The target is a Tubby C-terminal domain-containing protein from Bacillaceae. Its site combines a helix bearing basic and hydrophobic side chains with neighbouring loops.

Target sequence: MKVYTYKPPKVKSSTKSSNVVNEKGEIVCSFKRTFKYKWNRIADLFLENNYFVQYDIYSVDGSLLYQGTKIPRWGKTQYKIIHTATKEEFHITYLSWQTVSPEMQIASTSTSQTFVVKKDVMERARIYYNDIEIARWDMKMMKLFQSTIQIEESSPIQDPAFFVCFFQCVFYLGN

The starting design is a helical minibinder of 75 residues: NHPLTADELVDIGIAILDAQDNAVDAVYADKDLSDDEVEAKTKQVNDFTERLIQIVRPKLFKQIAIELHHHFFNN

Folding the sequences together gives this model.
Amino acid sequence: MKVYTYKPPKVKSSTKSSNVVNEKGEIVCSFKRTFKYKWNRIADLFLENNYFVQYDIYSVDGSLLYQGTKIPRWGKTQYKIIHTATKEEFHITYLSWQTVSPEMQIASTSTSQTFVVKKDVMERARIYYNDIEIARWDMKMMKLFQSTIQIEESSPIQDPAFFVCFFQCVFYLGN
Amino acid sequence: NHPLTADELVDIGIAILDAQDNAVDAVYADKDLSDDEVEAKTKQVNDFTERLIQIVRPKLFKQIAIELHHHFFNN
């Protein structure tokens, strides 16, 4: 199991960069919220700070690794994550209309892999592949929203940048 | 002394938000503050930011409403 930690900005509209570190304290990637237009950031204040959602994830050398976006639509919201080097797309959709413990699917357009995401009440989300938990996200609001990502060795995706992109887009702004 | 353009109003709004972000970061970086003091100072920063936004809101809201209308009806 590999563990990564990060502290997102306290202000949700912030576009400041945040570093993700491994267990040795080494920076493995960074991320920031971005807005296509300046007016989007201002308008978002009137839209609960979670309508114009995009997160960009960068390698330590500054290359864009992943880009995640919220896709507003009729019904439940969807999200898309793009791996820039391979152009692989991941589509995130809700599996049910249940409100207490929502379940989501992450589906790759390139590999036929699908993941199930379950969020519980303690600011924790778990990701399953073939019914096996392969990743977990925990956020501690009392510690400046400090977030921990745990990735199991059995996970077909080992890149923390993918998981940071997912969790920031989907769970951080939603509370 | 001329009316502010839409771009100038948006730039003022962005500057207000950046100032809020920097001020909140400074509050959380102050190791001499208790958790209660951090909460209170953060509230003061956020309340002041809200008052600044309200000053520019009538003109800023008009421009934002136009852009939102185009966004929703040009999908």
């Amino acid at each position: 199991m590999k563990v990564y930690t990060y502290k997102p900005p306290k202000v949700k509209s912030s576009t400041k960069s945040s570093n993700v570190v491994n267990e040795k304290g080494e920076i493995v990637c960074s991320f920031k919220r971005t807005f296509k237009y300046k007016w989007n950031r201002i308008a978002d204040l009137f839209l609960e700070n979670n309508y114009f959602v995009q997160y960009d994830i960068y390698s330590v050398d500054g290359s864009l690794l992943y880009q995640g976006t919220k896709i507003p639509r009729w019904g439940k919201t969807q999200y898309k994550i793009i791996h820039t080097a391979t152009k692989e797309e991941f589509h995130i959709t809700y599996l049910s209309w249940q409100t207490v413990s929502p379940e989501m699917q992450i589906a790759s357009t390139s590999t036929s892999q699908t993941f199930v995401v379950k969020k519980d009440v303690m600011e924790r989300a778990r990701i399953y592949y073939n019914d096996i938990e392969i990743a977990r996200w925990d956020m501690k609001m009392m510690k400046l929203f400090q977030s921990t990502i745990q990735i199991e060795e059995s996970s077909p995706i080992q890149d923390p940048a993918f998981f940071v992109c997912f969790f920031q887009c989907v769970f951080y702004l939603g509370n | 002394n001329h009316p502010l353009t839409a771009d100038e109003l948006v730039d003022i709004g962005i500057a207000i938000l950046d100032a809020q972000d920097n001020a909140v970061d400074a509050v959380y970086a102050d190791k001499d503050l208790s958790d209660d003091e951090v909460e209170a100072k953060t509230k003061q920063v956020n309340d002041f930011t809200e008052r600044l936004i309200q000053i520019v809101r009538p003109k800023l809201f008009k421009q934002i409403a136009i852009e939102l209308h185009h966004h929703f009806f040009n999908n």

All structures and outcomes here are computational predictions, and none has been tested experimentally. Each mutant is built on the current lead, the best design so far, and compared with it.

We begin with N22->D in the binder's first helix, where the asparagine hydrogen-bonds to target K16. The mutant performs about the same in silico, so the starting design remains the lead. The aspartate forms a salt bridge with K16, but the added attraction may be offset by the cost of pulling water away from a charge.

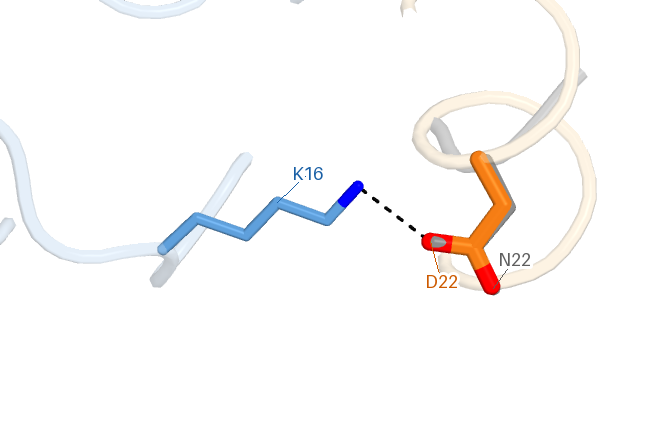
Binder mutation N22->D beside target K16, with the old side chain in gray, the new one in orange and the target in blue. The close-ups each come from a single predicted structure, whose polar contacts are dashed; the description keeps to bonds found in a majority of the models.

T42->N changes a residue in the binder's second helix that has no lasting contact with the target. Predicted binding is essentially unchanged, and T42 stays. The asparagine finds no partner either. Binder L68 picks up a contact with target W39, without evident benefit.

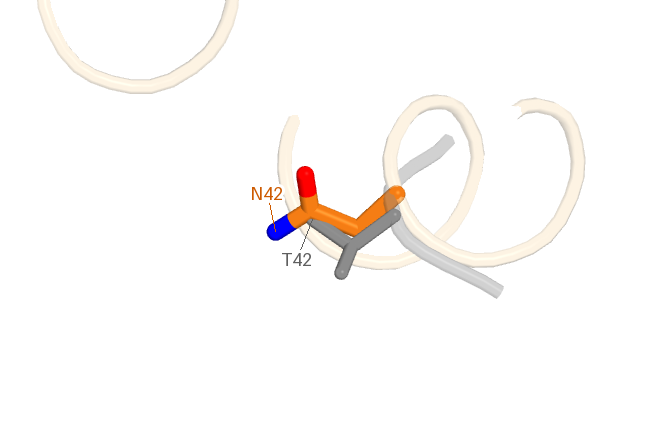
Binder mutation T42->N, with no target residue near enough to be shown.

Binder Y28 rests against target loop residues K10 and L144, and Y28->W enlarges its ring. This mutant is a comparable predicted binder and is not kept. Tryptophan touches the same residues, which suggests that its extra surface finds little more to cover.

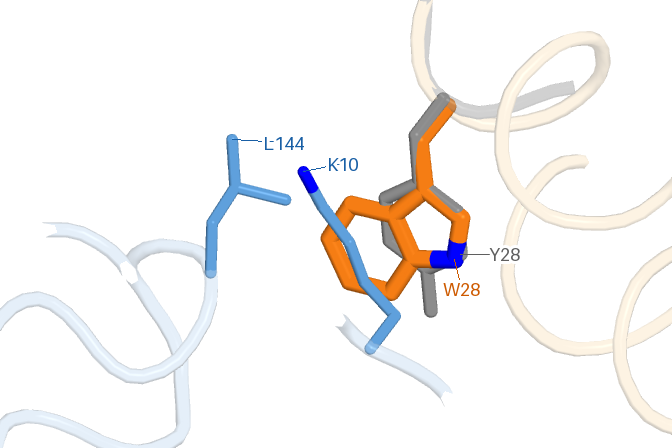
Binder mutation Y28->W with target K10 and L144.

Q20->T shortens a binder side chain that only grazes target V11. The mutant underperforms in silico and is dropped. It cannot be placed reliably on the target, so contacts offer no explanation. One possibility is that threonine, branched close to the backbone, suits the helix less well than glutamine.

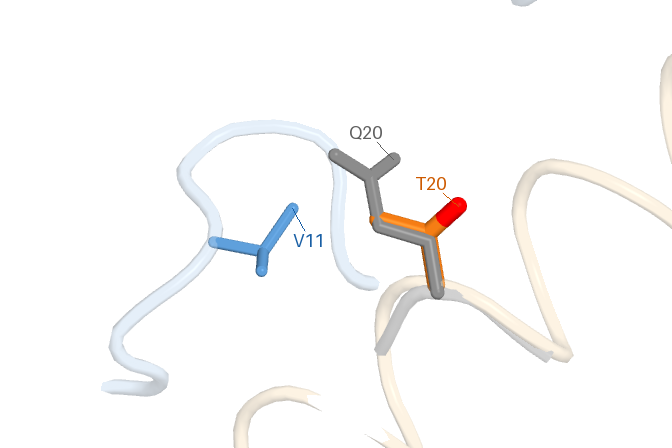
Binder mutation Q20->T near target V11.

The next mutant combines N1->Q, I14->N and F73->L. Binder I14 lies against target R41 and I42, while binder N1 and F73 make no persistent contact. The result is a better predicted binder, and all three mutations enter the current lead. N14 still touches target I42 and now hydrogen-bonds to target R41 and the backbone of target K38. Binder Q1 and L73 remain unengaged, and binder L68 gains contact with target W39. The hydrogen bonds are a plausible cause, though this mutant alone cannot separate the mutations.

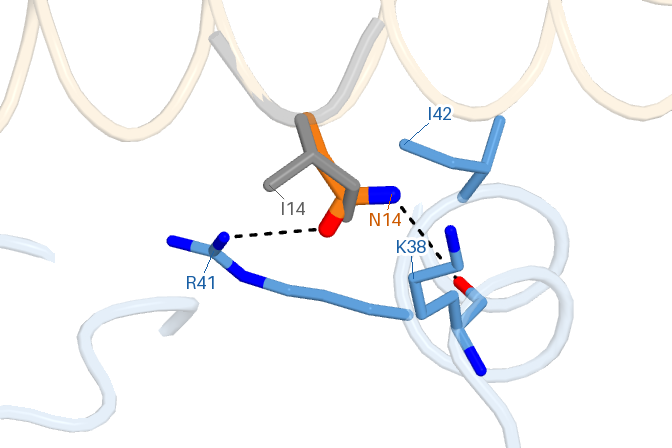
Binder mutation I14->N with target K38, R41 and I42.

N22->D is now tried on the new lead, again replacing the amide that hydrogen-bonds to target K16. The two designs come out about level in silico, and N22 is retained. The salt bridge forms as before, apparently worth no more than the neutral hydrogen bond.

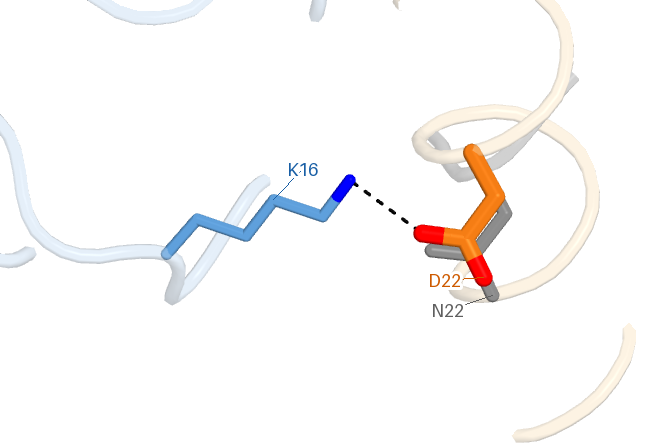
Binder mutation N22->D next to target K16.

In the second helix, binder R57 leans on target F46. R57->K keeps the positive charge on a slimmer side chain. This mutant outperforms the current lead in silico and replaces it. The lysine still meets F46, which binder I64 now reaches too, and binder L68 trades target W39 for target L47. Removing the broad guanidinium group may let the helix settle more closely around F46.

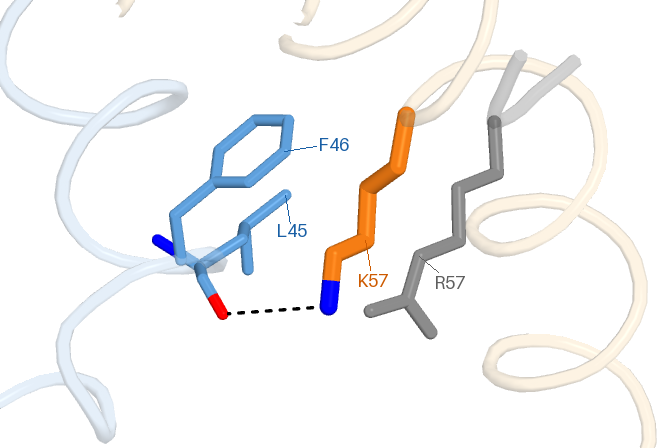
Binder mutation R57->K with target L45 and F46.

N22->W puts a large aromatic group in place of the binder's hydrogen-bond partner for target K16. It gives a poorer predicted binder, which is discarded. The tryptophan only brushes K16, and the hydrogen bond is gone. Since asparagine and aspartate perform alike, the position seems to favor a small side chain that offers the lysine an oxygen.

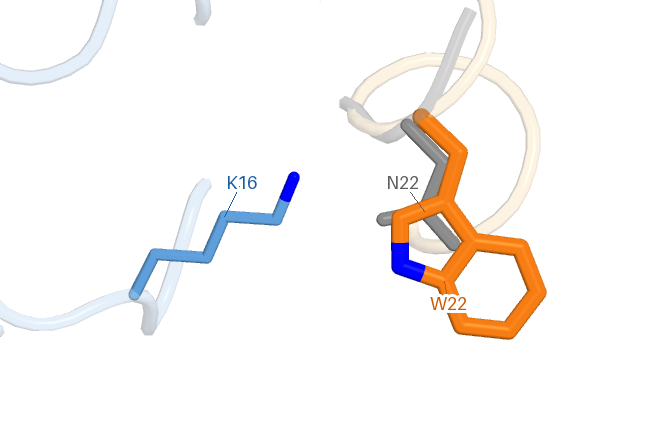
Binder mutation N22->W beside target K16.

N14->I restores the starting residue where the binder's asparagine hydrogen-bonds to target K38 and R41 and touches target I42. In silico, the mutant underperforms, so N14 stays. Isoleucine lies against R41 and I42, but its side chain cannot form hydrogen bonds. This reversal isolates position 14 and supports the inference that those bonds contributed to the earlier gain. A well-placed polar group can be worth more than a hydrophobic one of similar size.

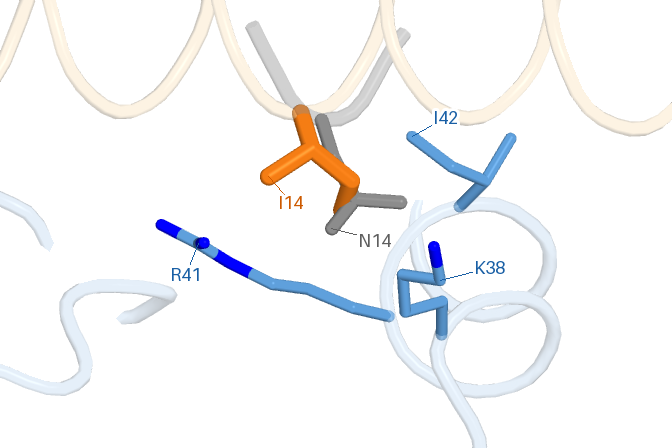
Binder mutation N14->I with target K38, R41 and I42.

Near the binder's C-terminus, F72 sits against target Y51. With F72->W the design is a better predicted binder, and it becomes the current lead. Tryptophan keeps the packing and adds a hydrogen bond to Y51. The likely advantage is its ring NH, a donor that phenylalanine lacks.

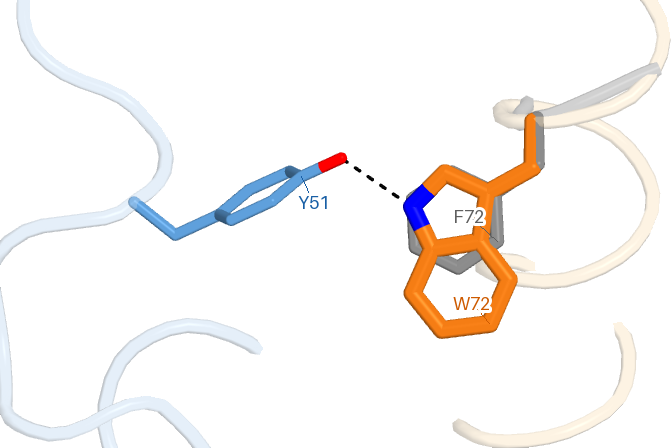
Binder mutation F72->W beside target Y51.

Y28->E, F61->V and L68->W are made together. Binder Y28 touches target K10 and L144, binder F61 touches target F46, and binder L68 touches target W39, L47 and F52. The mutant is a far poorer predicted binder, and none of its mutations is kept. E28 retains its neighbours and adds a salt bridge to K10, V61 still meets F46, and W68 lies on target Y51 and F52. Elsewhere, binder K57, I64 and H71 lose contact with target L45, F46 and F52, respectively. Disturbed packing along the second helix may outweigh the salt bridge, but no single mutation can be blamed.

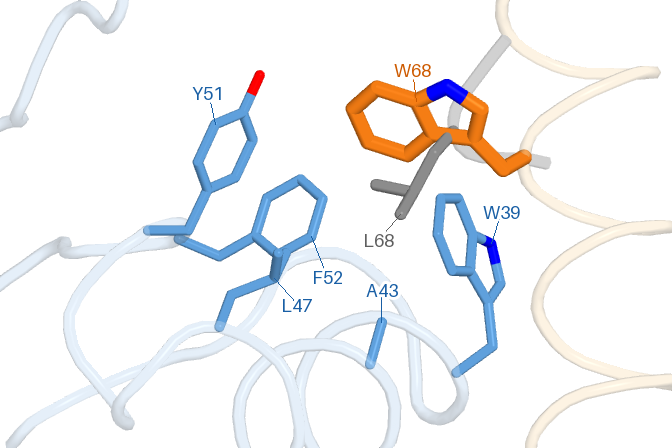
Binder mutation L68->W among target W39, A43, L47, Y51 and F52.

Another combination is L17->E, N22->Q and H71->W. In the lead, binder L17 lies against target R41 and L45, binder N22 hydrogen-bonds to target K16, and binder H71 contacts target F52. This mutant underperforms by a wide margin in silico and is set aside. No dependable arrangement of the complex emerges. A charge beside the hydrophobic L45 could be costly, although the other mutations may matter as well.

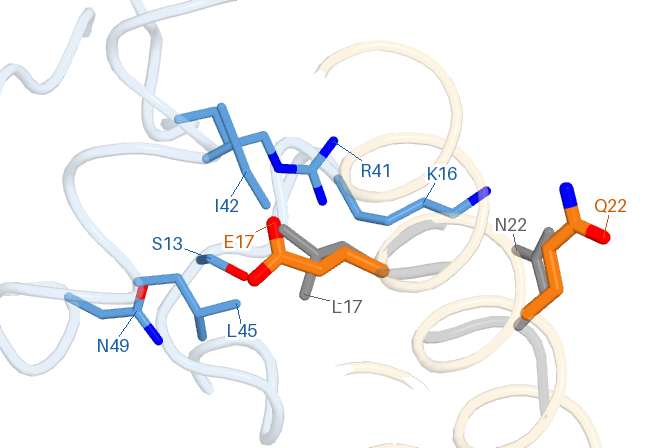
Binder mutations L17->E and N22->Q with target S13, K16, R41, I42, L45 and N49.

Consider next L17->T, Y28->F and L68->W. On the target, the old residues contact R41 and L45, then K10 and L144, and then W39, L47 and F52, in that order. Predicted binding is far poorer, and the lead stands. The binder's placement is too uncertain to read contacts from. Positions 17 and 68 have each changed in another much poorer mutant, which casts suspicion on replacing these leucines without isolating either.

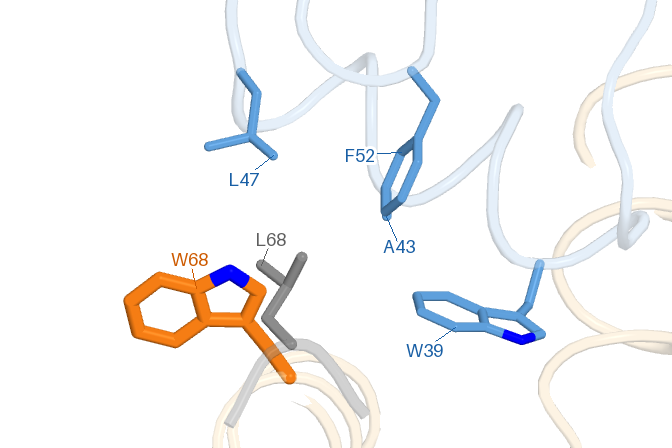
Binder mutation L68->W, with the mutant overlaid on the lead's pose, near target W39, A43, L47 and F52.

V10->A, N22->M and L60->V trim two hydrophobic side chains and remove an amide. Binder V10 rests on target K38 and W39, binder N22 hydrogen-bonds to target K16, and binder L60 just reaches target I42. The outcome is a poorer predicted binder, which is not carried forward. A10 keeps only W39, M22 has no stable partner, and V60 meets target F46. The whole binder shifts, bringing its L9 onto target W39 and F46 and its I16 onto target L45. Binder D11 loses its salt bridge to K38, and binder N14 its hydrogen bonds to target K38 and R41. The new packing probably fails to repay these polar losses.

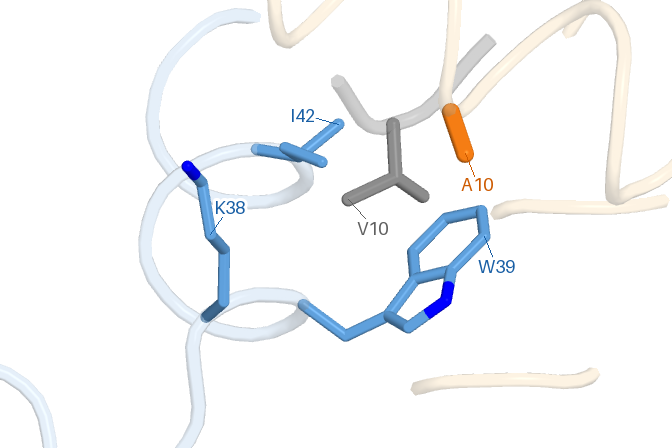
Binder mutation V10->A with target K38, W39 and I42.

G13->L adds a side chain where the binder's glycine scarcely contacts target I42. The mutant outperforms the current lead in silico and is adopted. Leucine packs against I42, binder A6 gains contact with target W39, and binder D7 forms a salt bridge with target K38 and a hydrogen bond to W39. Meanwhile, binder K57 lets go of target L45, and binder I64 of target A43 and F46. Leucine probably fills a gap, and it may also steady the helix, since glycine is a poor helix former.

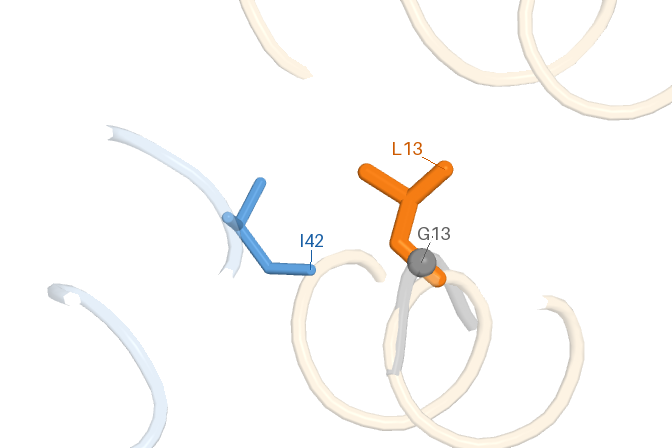
Binder mutation G13->L beside target I42.

This last lead is the best design overall, carrying N1->Q, G13->L, I14->N, R57->K, F72->W and F73->L. It is a far better predicted binder than the starting design, and its interface is modelled with confidence.

Final sequence: QHPLTADELVDILNAILDAQDNAVDAVYADKDLSDDEVEAKTKQVNDFTERLIQIVKPKLFKQIAIELHHHWLNN

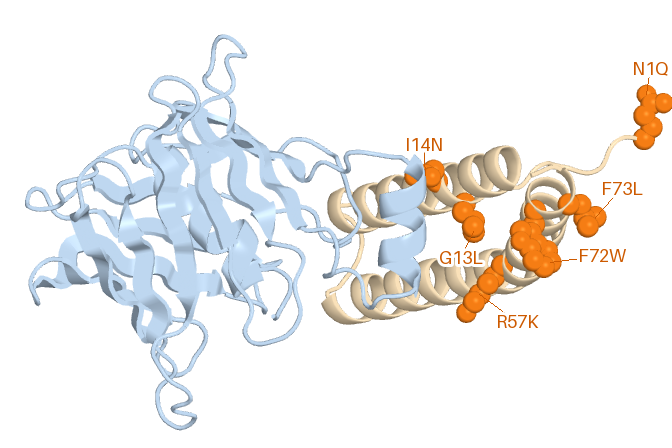
The final complex, with the target in pale blue, the binder in pale orange and the side chains that differ from the start as orange spheres.

Against this target, the predictions favor a first helix that mixes hydrophobic packing with well-placed polar groups. Nonpolar binder residues A6, V10, L13 and L17 cover the target helix around W39, I42 and L45, while binder V24 and Y28 lie on the target loops at K10, V11 and L144. Binder aspartates 7, 11, 18 and 25 pair with target K38, R41 and K16, and binder D21 hydrogen-bonds to target S14. Asparagine is favored over isoleucine at binder position 14, leucine over glycine at 13, and either asparagine or aspartate suits 22.

On the second helix, binder I53, K57, L60, F61 and I64 supply nonpolar surface to target W39, L45 and F46, with lysine preferred to arginine at 57. Tryptophan at binder position 72 is favored when introduced, although its contact with target Y51 is not among those of the final interface. The predictions argue against threonine at binder position 20 and tryptophan at 22. Less firmly, because the evidence comes from combined mutations, they also discourage a polar residue at 17, tryptophan at 68, and changes that pull binder D11 and N14 away from target K38 and R41.